Target, a bacterial Pleckstrin homology domain-containing protein: MNKVFIDTARRVLVVEPRGLDKLWGFVRRIEVPLDQIRGATHDPGTTEDYKGVRSPGLGIPGHKWVGTWKKDGERHYWNVTGGKTTVVIQTTAPRFQRIHLSVDDPRRIVDMINAAMPRRADRD

Starting minibinder, 71 residues: DLLELLEEFFYEQEEKKDKGKAPTLEELEEELERYLKENGFDIDVHDEEEPQRKFVDKAEEYIMLFLKRNQ

Here is the predicted structure of the unmutated complex.
């Protein structure tokens, strides 16, 4: 599963793919400033959505998606196996506007991310 | 050669499967990672260049075939 944590000193969300996922998806690490996060949700159904055009990555229908998909002028990162534990993170960051991740405890990860975000007034 | 390692790995996996030892996808990936490291490939050093794209495309093909045959 992906390593996902908040670096409080640098005020960023860090996503580190594990093992071969770095190779499959051409991504070693993603950092998103906390003020560029719009929110996080647990969304197991998202794997059924059209993902756009892969550029680049590995995609095995019904099993695993790792890499970058381009859709609607956006870059979406996918690192999902199965789908039951999928968290979706929406951002205003230039590298990835949406990040889809399989995680061990989706409720905890969603709560961690949403609690770490600047208050709504600070983001507007 | 990275593609040769991949081909050898999946050939060995098919032999194990013929003996009733089919891994899950997670187990397959862990074994592949170990295999690559044992044969001198550092998975932490890579880029988006054409050799990596060819490797990933071929690995995707092999994994899909392996999963299909072990359903």
């Amino acid at each position: 599963m992906n390593k996902v944590f908040i670096d409080t000193a640098r005020r960023v969300l860090v996503v580190e793919p594990r093992g071969l996922d770095k190779l499959w998806g051409f991504v070693r690490r993603i950092e998103v400033p906390l003020d560029q996060i719009r929110g996080a949700t647990h969304d197991p159904g998202t794997t059924e959505d059209y993902k756009g055009v892969r550029s680049p990555g590995l995609g095995i229908p019904g099993h695993k998606w790792v890499g970058t998909w381009k859709k609607d002028g956006e870059r979406h990162y996918w690192n999902v196996t199965g789908g039951k534990t999928t968290v979706v993170i929406q951002t205003t960051a230039p590298r990835f506007q949406r990040i889809h991740l399989s995680v061990d405890d989706p409720r905890r990860i969603v709560d961690m991310i949403n609690a770490a975000m600047p208050r709504r007034a600070d983001r507007d | 050669d990275l593609l040769e390692l991949l081909e050898e790995f999946f050939y060995e996996q098919e032999e194990k499967k013929d003996k009733g030892k089919a891994p899950t996808l997670e187990e397959l990936e862990e074994e592949l990672e170990r295999y690559l490291k044992e044969n001198g490939f550092d998975i932490d050093v890579h880029d988006e260049e054409e050799p990596q794209r060819k490797f990933v495309d071929k690995a995707e093909e092999y994994i899909m075939l392996f999963l299909k045959r072990n359903q």

The target site comprised a helical stretch bearing Leu20, Leu23 and Trp24, a loop with Phe26 and Arg28, and strands running from Arg54 to Lys64. The binder covered it with its second and third helices and the loop between them. All structures and effects on binding here came from calculation, with none from experiment. Every variant was built on and compared with the reference, meaning the best design up to that point.

The loop edits V45T and H46Y sent computed binding up. Binder His46 had only grazed target Phe26 and Arg28, whereas tyrosine lay against target Leu23 and made a backbone hydrogen bond to Arg28, as binder Ile43 now did too. Binder Thr45 made little contact, so the tyrosine seemed the likelier cause. Both edits entered the reference.

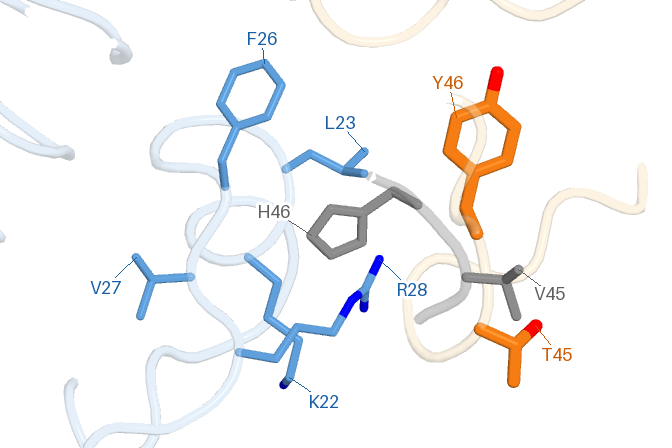
H46Y and V45T near target Leu23, Phe26 and Arg28, with old side chains gray, new ones orange and target residues blue. Each close-up shows one of several predicted models, with close polar atoms joined by dashes; the text counts only contacts that most of the models share.

The variant with E29S, Y46F, R53E and E60Y was inferior by the score. In helix 2, Ser29 lost the glutamate's hydrogen bond to target Trp24 and salt bridge to Lys64. In helix 3, Tyr60 gave up a salt bridge to target Arg54 and a hydrogen bond to the Gly59 backbone. Binder Phe46 also came off target Leu23, leaving several plausible causes.

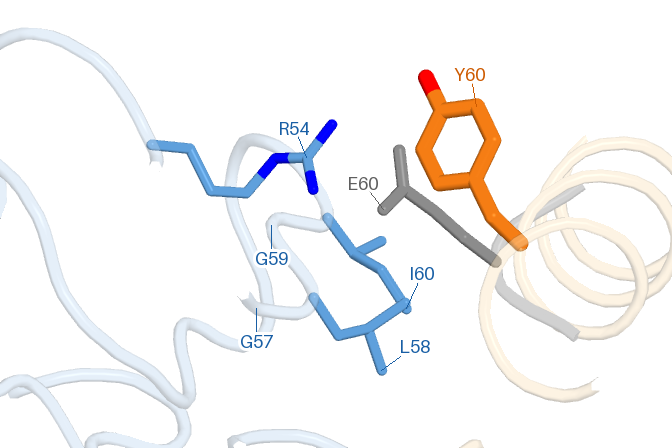
E60Y beside target Arg54, Leu58 and Gly59.

With L32M, I43R, Y46D and E60W, computed binding went down sharply. No reliable complex emerged, so the new contacts were unknown. Putting charges at binder positions 43 and 46, which had both covered target Leu23, may have suited that nonpolar surface poorly.

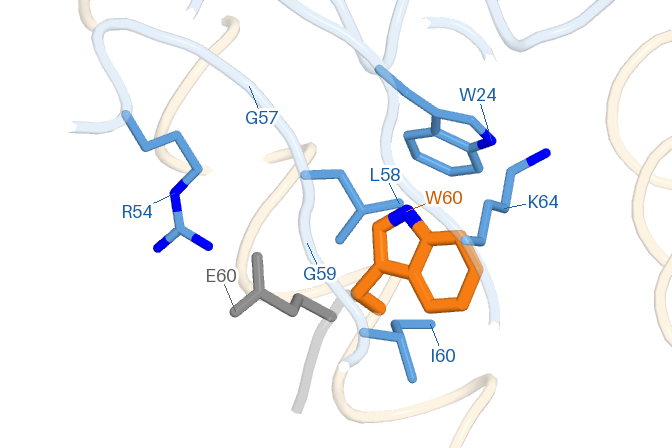
E60W with target Arg54, Leu58, Gly59 and Ile60.

L25I, E29K, Q52K and E60Y were together predicted to be harmful. Binder Lys29 paired with target Asp21 but brought positive charge close to Lys64. Binder Lys52 lacked the glutamine's hydrogen bond to the target Leu23 backbone, and Tyr60 again forfeited the glutamate's polar contacts. Binder Ile25 gained packing on target Ile60 and His63, apparently too little to compensate.

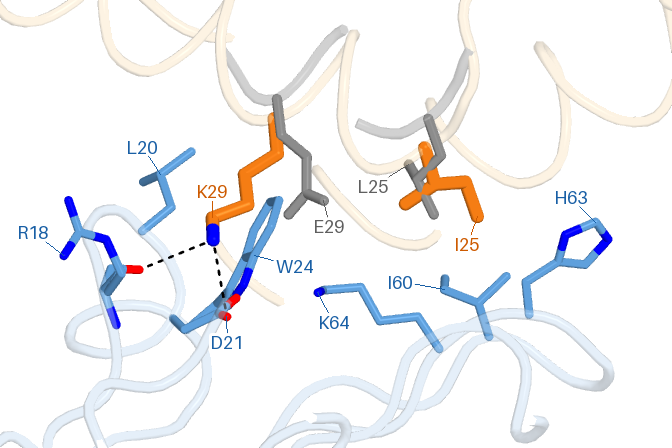
E29K and L25I among target Asp21, Trp24, His63 and Lys64.

E29W with I43D proved far inferior by the score. Binder Trp29 packed against target Trp24, Leu58 and Lys64, without the former polar bonds. In the loop, Asp43 gained a salt bridge to target Arg28 but left Leu23, while binder Asp44 lost its bridge to target Lys22. The new ion pair may have been a poor trade for nonpolar contact.

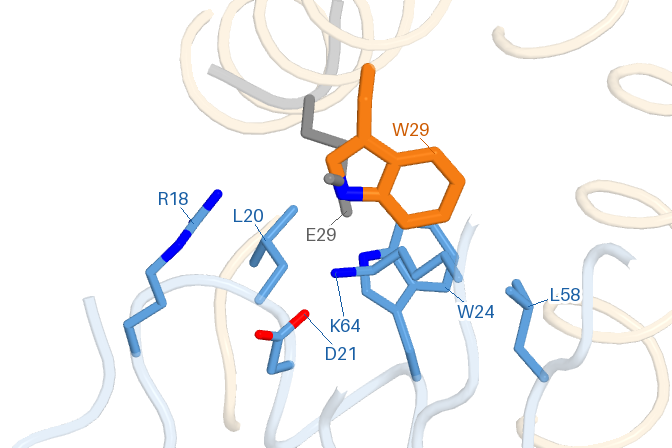
E29W near target Trp24, Leu58 and Lys64.

Combining E12I, E49P, M64T and L65E drove computed binding far down. The pose shifted, bringing binder Leu2 onto target Leu23 and Trp24. Of the replaced residues, only Met64 had been well seated, on target Ile60, and threonine lost that contact. The contacts alone did not explain so large a change.

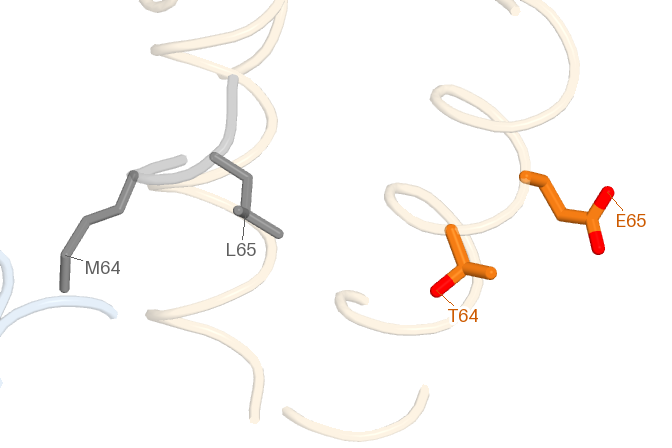
M64T and L65E, with the old binder laid onto the new pose and no target residue close enough to draw.

The set E49Q, F55Y, M64T and L67I was predicted to be harmful. In helix 3, Phe55 had rested on target Leu23 and Trp24, but tyrosine only brushed Trp24. Binder Thr64 largely withdrew from target Ile60, although Ile67 now reached it. The binder's hydrogen bonds from Tyr46 and Gln52 also disappeared.

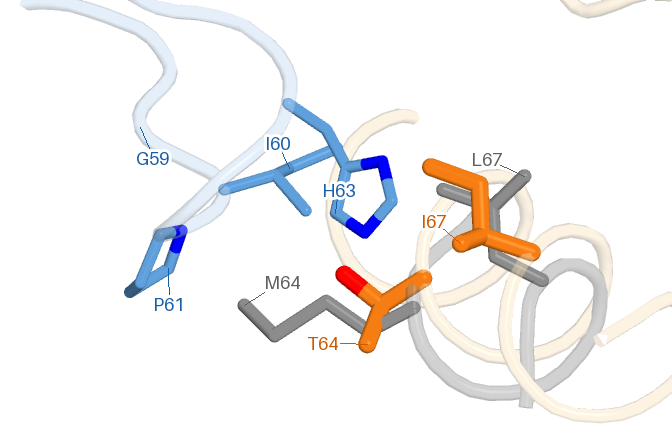
L67I and M64T beside target Ile60 and His63.

For F55Y with I63M, computed binding went down steeply. Binder Met63 kept the isoleucine's contacts with target Trp24 and Ile60, while Tyr55 again lost most of its packing, and polar links to target Lys22, Leu23 and Gly59 broke. The added hydroxyl, possibly awkward in this nonpolar spot, was the stronger suspect.

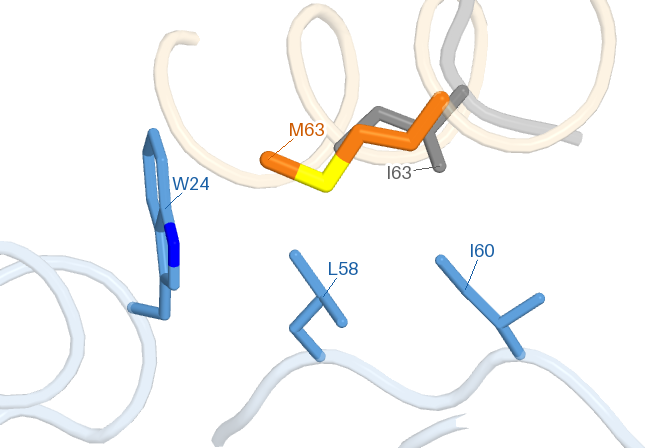
I63M with target Trp24, Leu58 and Ile60.

L32Y, E33R, F55L and A59N were predicted to be very harmful as a group. The complex could not be modelled with confidence. Binder Leu32, Phe55 and Ala59 had all touched target Trp24, and Glu33 had touched Leu20, so altering size and polarity throughout this patch probably spoiled the fit.

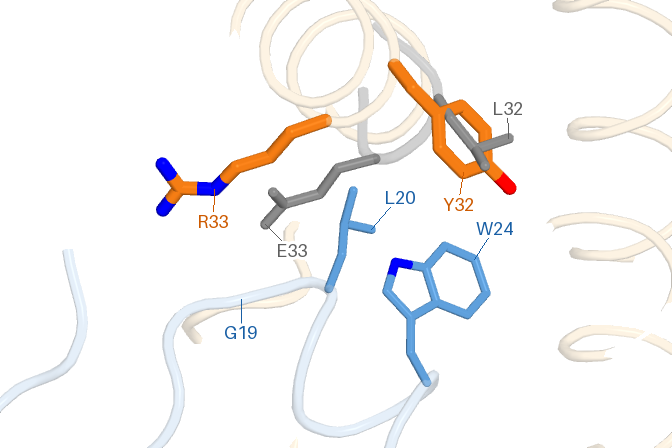
L32Y and E33R near target Gly19, Leu20 and Trp24.

E29Q and L36A were predicted to be harmless, with no clear gain. Binder Gln29 hydrogen-bonded to target Asp21, Trp24 and Lys64. A neutral amide can serve both an acid and a base, so relief from repulsion by Asp21 may have offset the lost salt bridge. Binder Leu36 had made only glancing contact. The reference stayed unchanged.

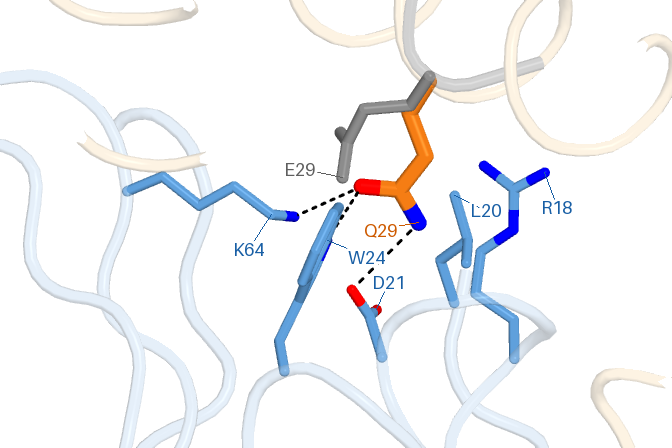
E29Q among target Asp21, Trp24 and Lys64.

The combination of R34E, I43V, Q52M and R53Y was superior by the score. Binder Val43 moved from target Leu23 to Leu20 and Lys22, keeping its backbone bond to Arg28. In helix 3, Met52 retained packing on target Leu23 and Phe26 without the glutamine's hydrogen bond, and Tyr53 reached beyond Phe26 to Pro56. Binder Tyr46 gained contact with target Phe26 and Lys22, including a hydrogen bond to the Lys22 backbone, while Glu34 stayed off the interface. Better enclosure of Phe26 was a plausible reason, though no edit was isolated. This variant became the reference.

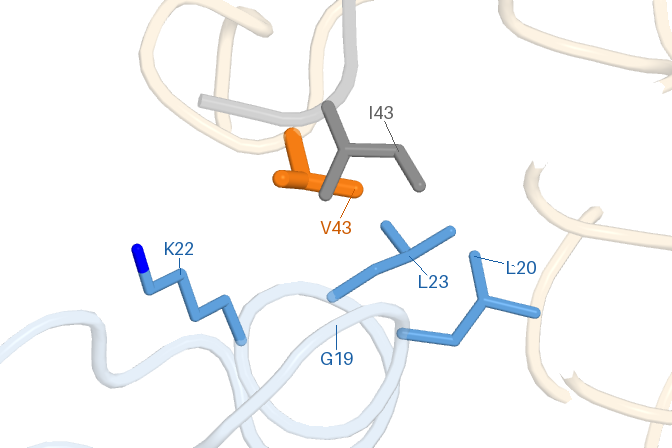
I43V beside target Leu20, Lys22 and Leu23.

E33D and I63M left computed binding about level and were not kept. The shorter binder Asp33 still touched target Leu20 but lost Gly19, and Met63 added target Trp24 to its contact with Ile60. Tolerance of this methionine, albeit in a different background, strengthened the earlier suspicion of F55Y.

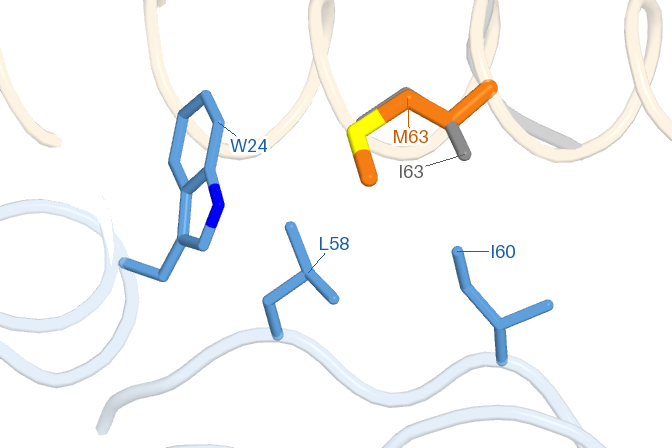
I63M near target Trp24 and Ile60.

E60N with L67M was roughly equal by the score, and the reference stood. Binder Asn60 preserved packing on target Leu58 and the hydrogen bond to the Gly59 backbone, and Met67 still met target His63. The salt bridges from binder positions 57 and 60 to target Arg54 both vanished, suggesting that they contributed little.

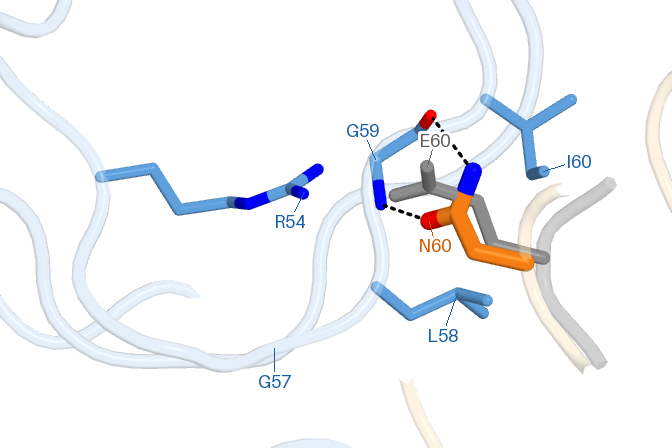
E60N beside target Arg54, Leu58 and Gly59.

Computed binding went down with T45V, M52N, Y53R and M64R. The short, polar binder Asn52 left target Leu23 and scarcely reached Phe26. Binder Arg64 found the target Gly59 backbone but sat near the similarly charged Arg54, and Tyr46 lost its bond to target Lys22. Binder Arg53 kept the tyrosine's partners, so lost packing at 52 or repulsion at 64 seemed likelier explanations.

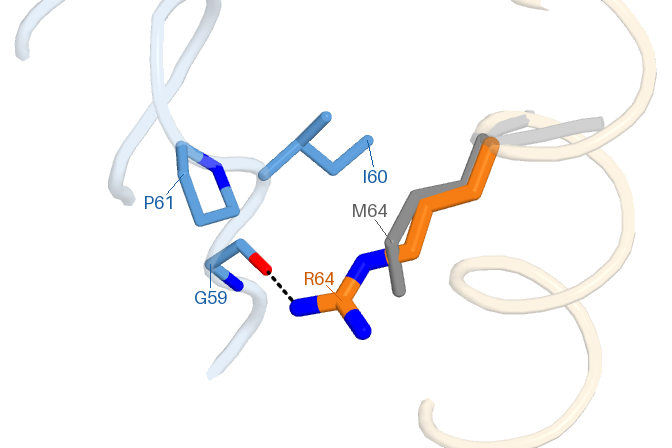
M64R with target Gly59, Ile60 and Pro61.

Y46D, M52V, M64Y and Q71S made a variant much inferior by the score. Binder Tyr46 had spanned target Lys22, Leu23, Phe26 and Arg28, whereas aspartate kept only a faint contact with Arg28. Binder Val52 no longer reached target Leu23, Tyr64 stayed on target Ile60, and Ser71 made no lasting contact. Losing the loop's aromatic ring probably mattered most.

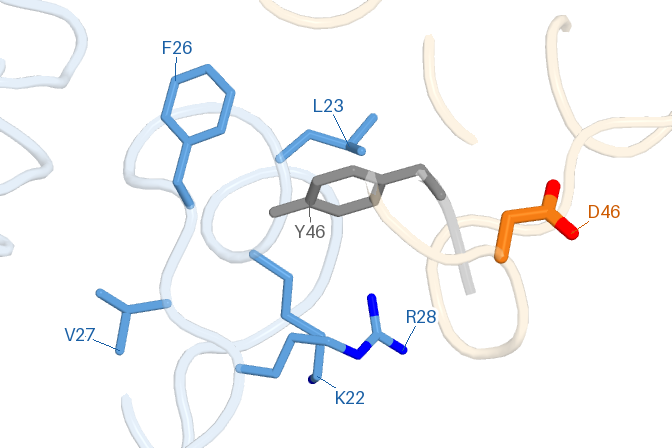
Y46D near target Lys22, Leu23, Phe26 and Arg28.

The conservative pair V43L and Y53F was predicted to be harmful. Binder Phe53 kept contact with target Phe26 and Pro56. Binder Leu43 packed on target Gly19, Leu20 and Leu23, but lost Lys22 and the backbone bond to Arg28. Valine and isoleucine branch at the beta carbon and favor an extended backbone, which may have supported that bond.

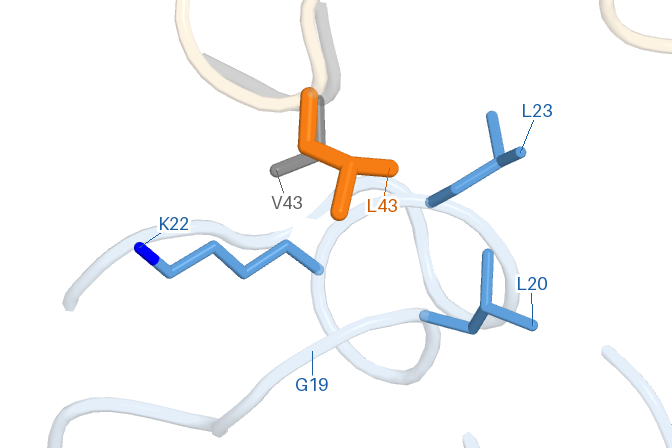
V43L among target Gly19, Leu20, Lys22 and Leu23.

E48D, Y53R, D57E and L65E brought computed binding down. The shortened loop residue Asp48 no longer touched target Phe26, and binder Arg53 lost target Pro56. Binder Glu57 made no bridge to target Arg54, but that loss had been tolerated before, so thinner packing around Phe26 and Pro56 was the more plausible cause.

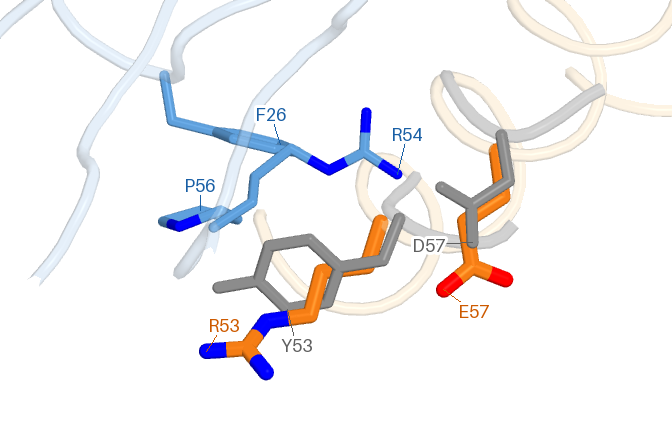
Y53R and D57E near target Phe26, Arg54 and Pro56.

The best design overall carried R34E, I43V, V45T, H46Y, Q52M and R53Y. It was superior to the start by the score, with a confidently predicted interface.

Final sequence: DLLELLEEFFYEQEEKKDKGKAPTLEELEEELEEYLKENGFDVDTYDEEEPMYKFVDKAEEYIMLFLKRNQ

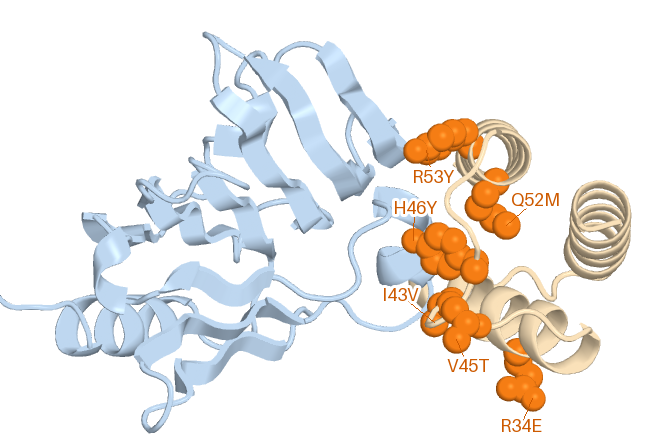
The whole final complex, with the target pale blue, the binder pale orange and side chains that differ from the start as orange spheres.

The predictions favored a binder that covered target Leu20, Leu23, Trp24 and Phe26 with nonpolar surface and made backbone hydrogen bonds to Arg28. In the binder loop, that meant a beta-branched residue at 43, preferably valine, and tyrosine at 46. The helices did best with methionine at 52 and tyrosine at 53 around target Phe26, with Leu32, Phe55, Val56 and Ala59 retained by the Leu23 and Trp24 patch, and with nonpolar residues at 63, 64 and 67 facing target Ile60 and His63.

Binder position 29 suited glutamate or glutamine, able to bond with target Trp24 and Lys64. Position 60 suited glutamate or asparagine, able to bond with the target Gly59 backbone, while salt bridges to Arg54 appeared dispensable. Although edits were always tested in groups, the predictions argued against charges at binder positions 43 and 46, short side chains at 52, tyrosine at 55, bulky aromatics at 29 and 60, and positive charges beside target Lys64 or Arg54.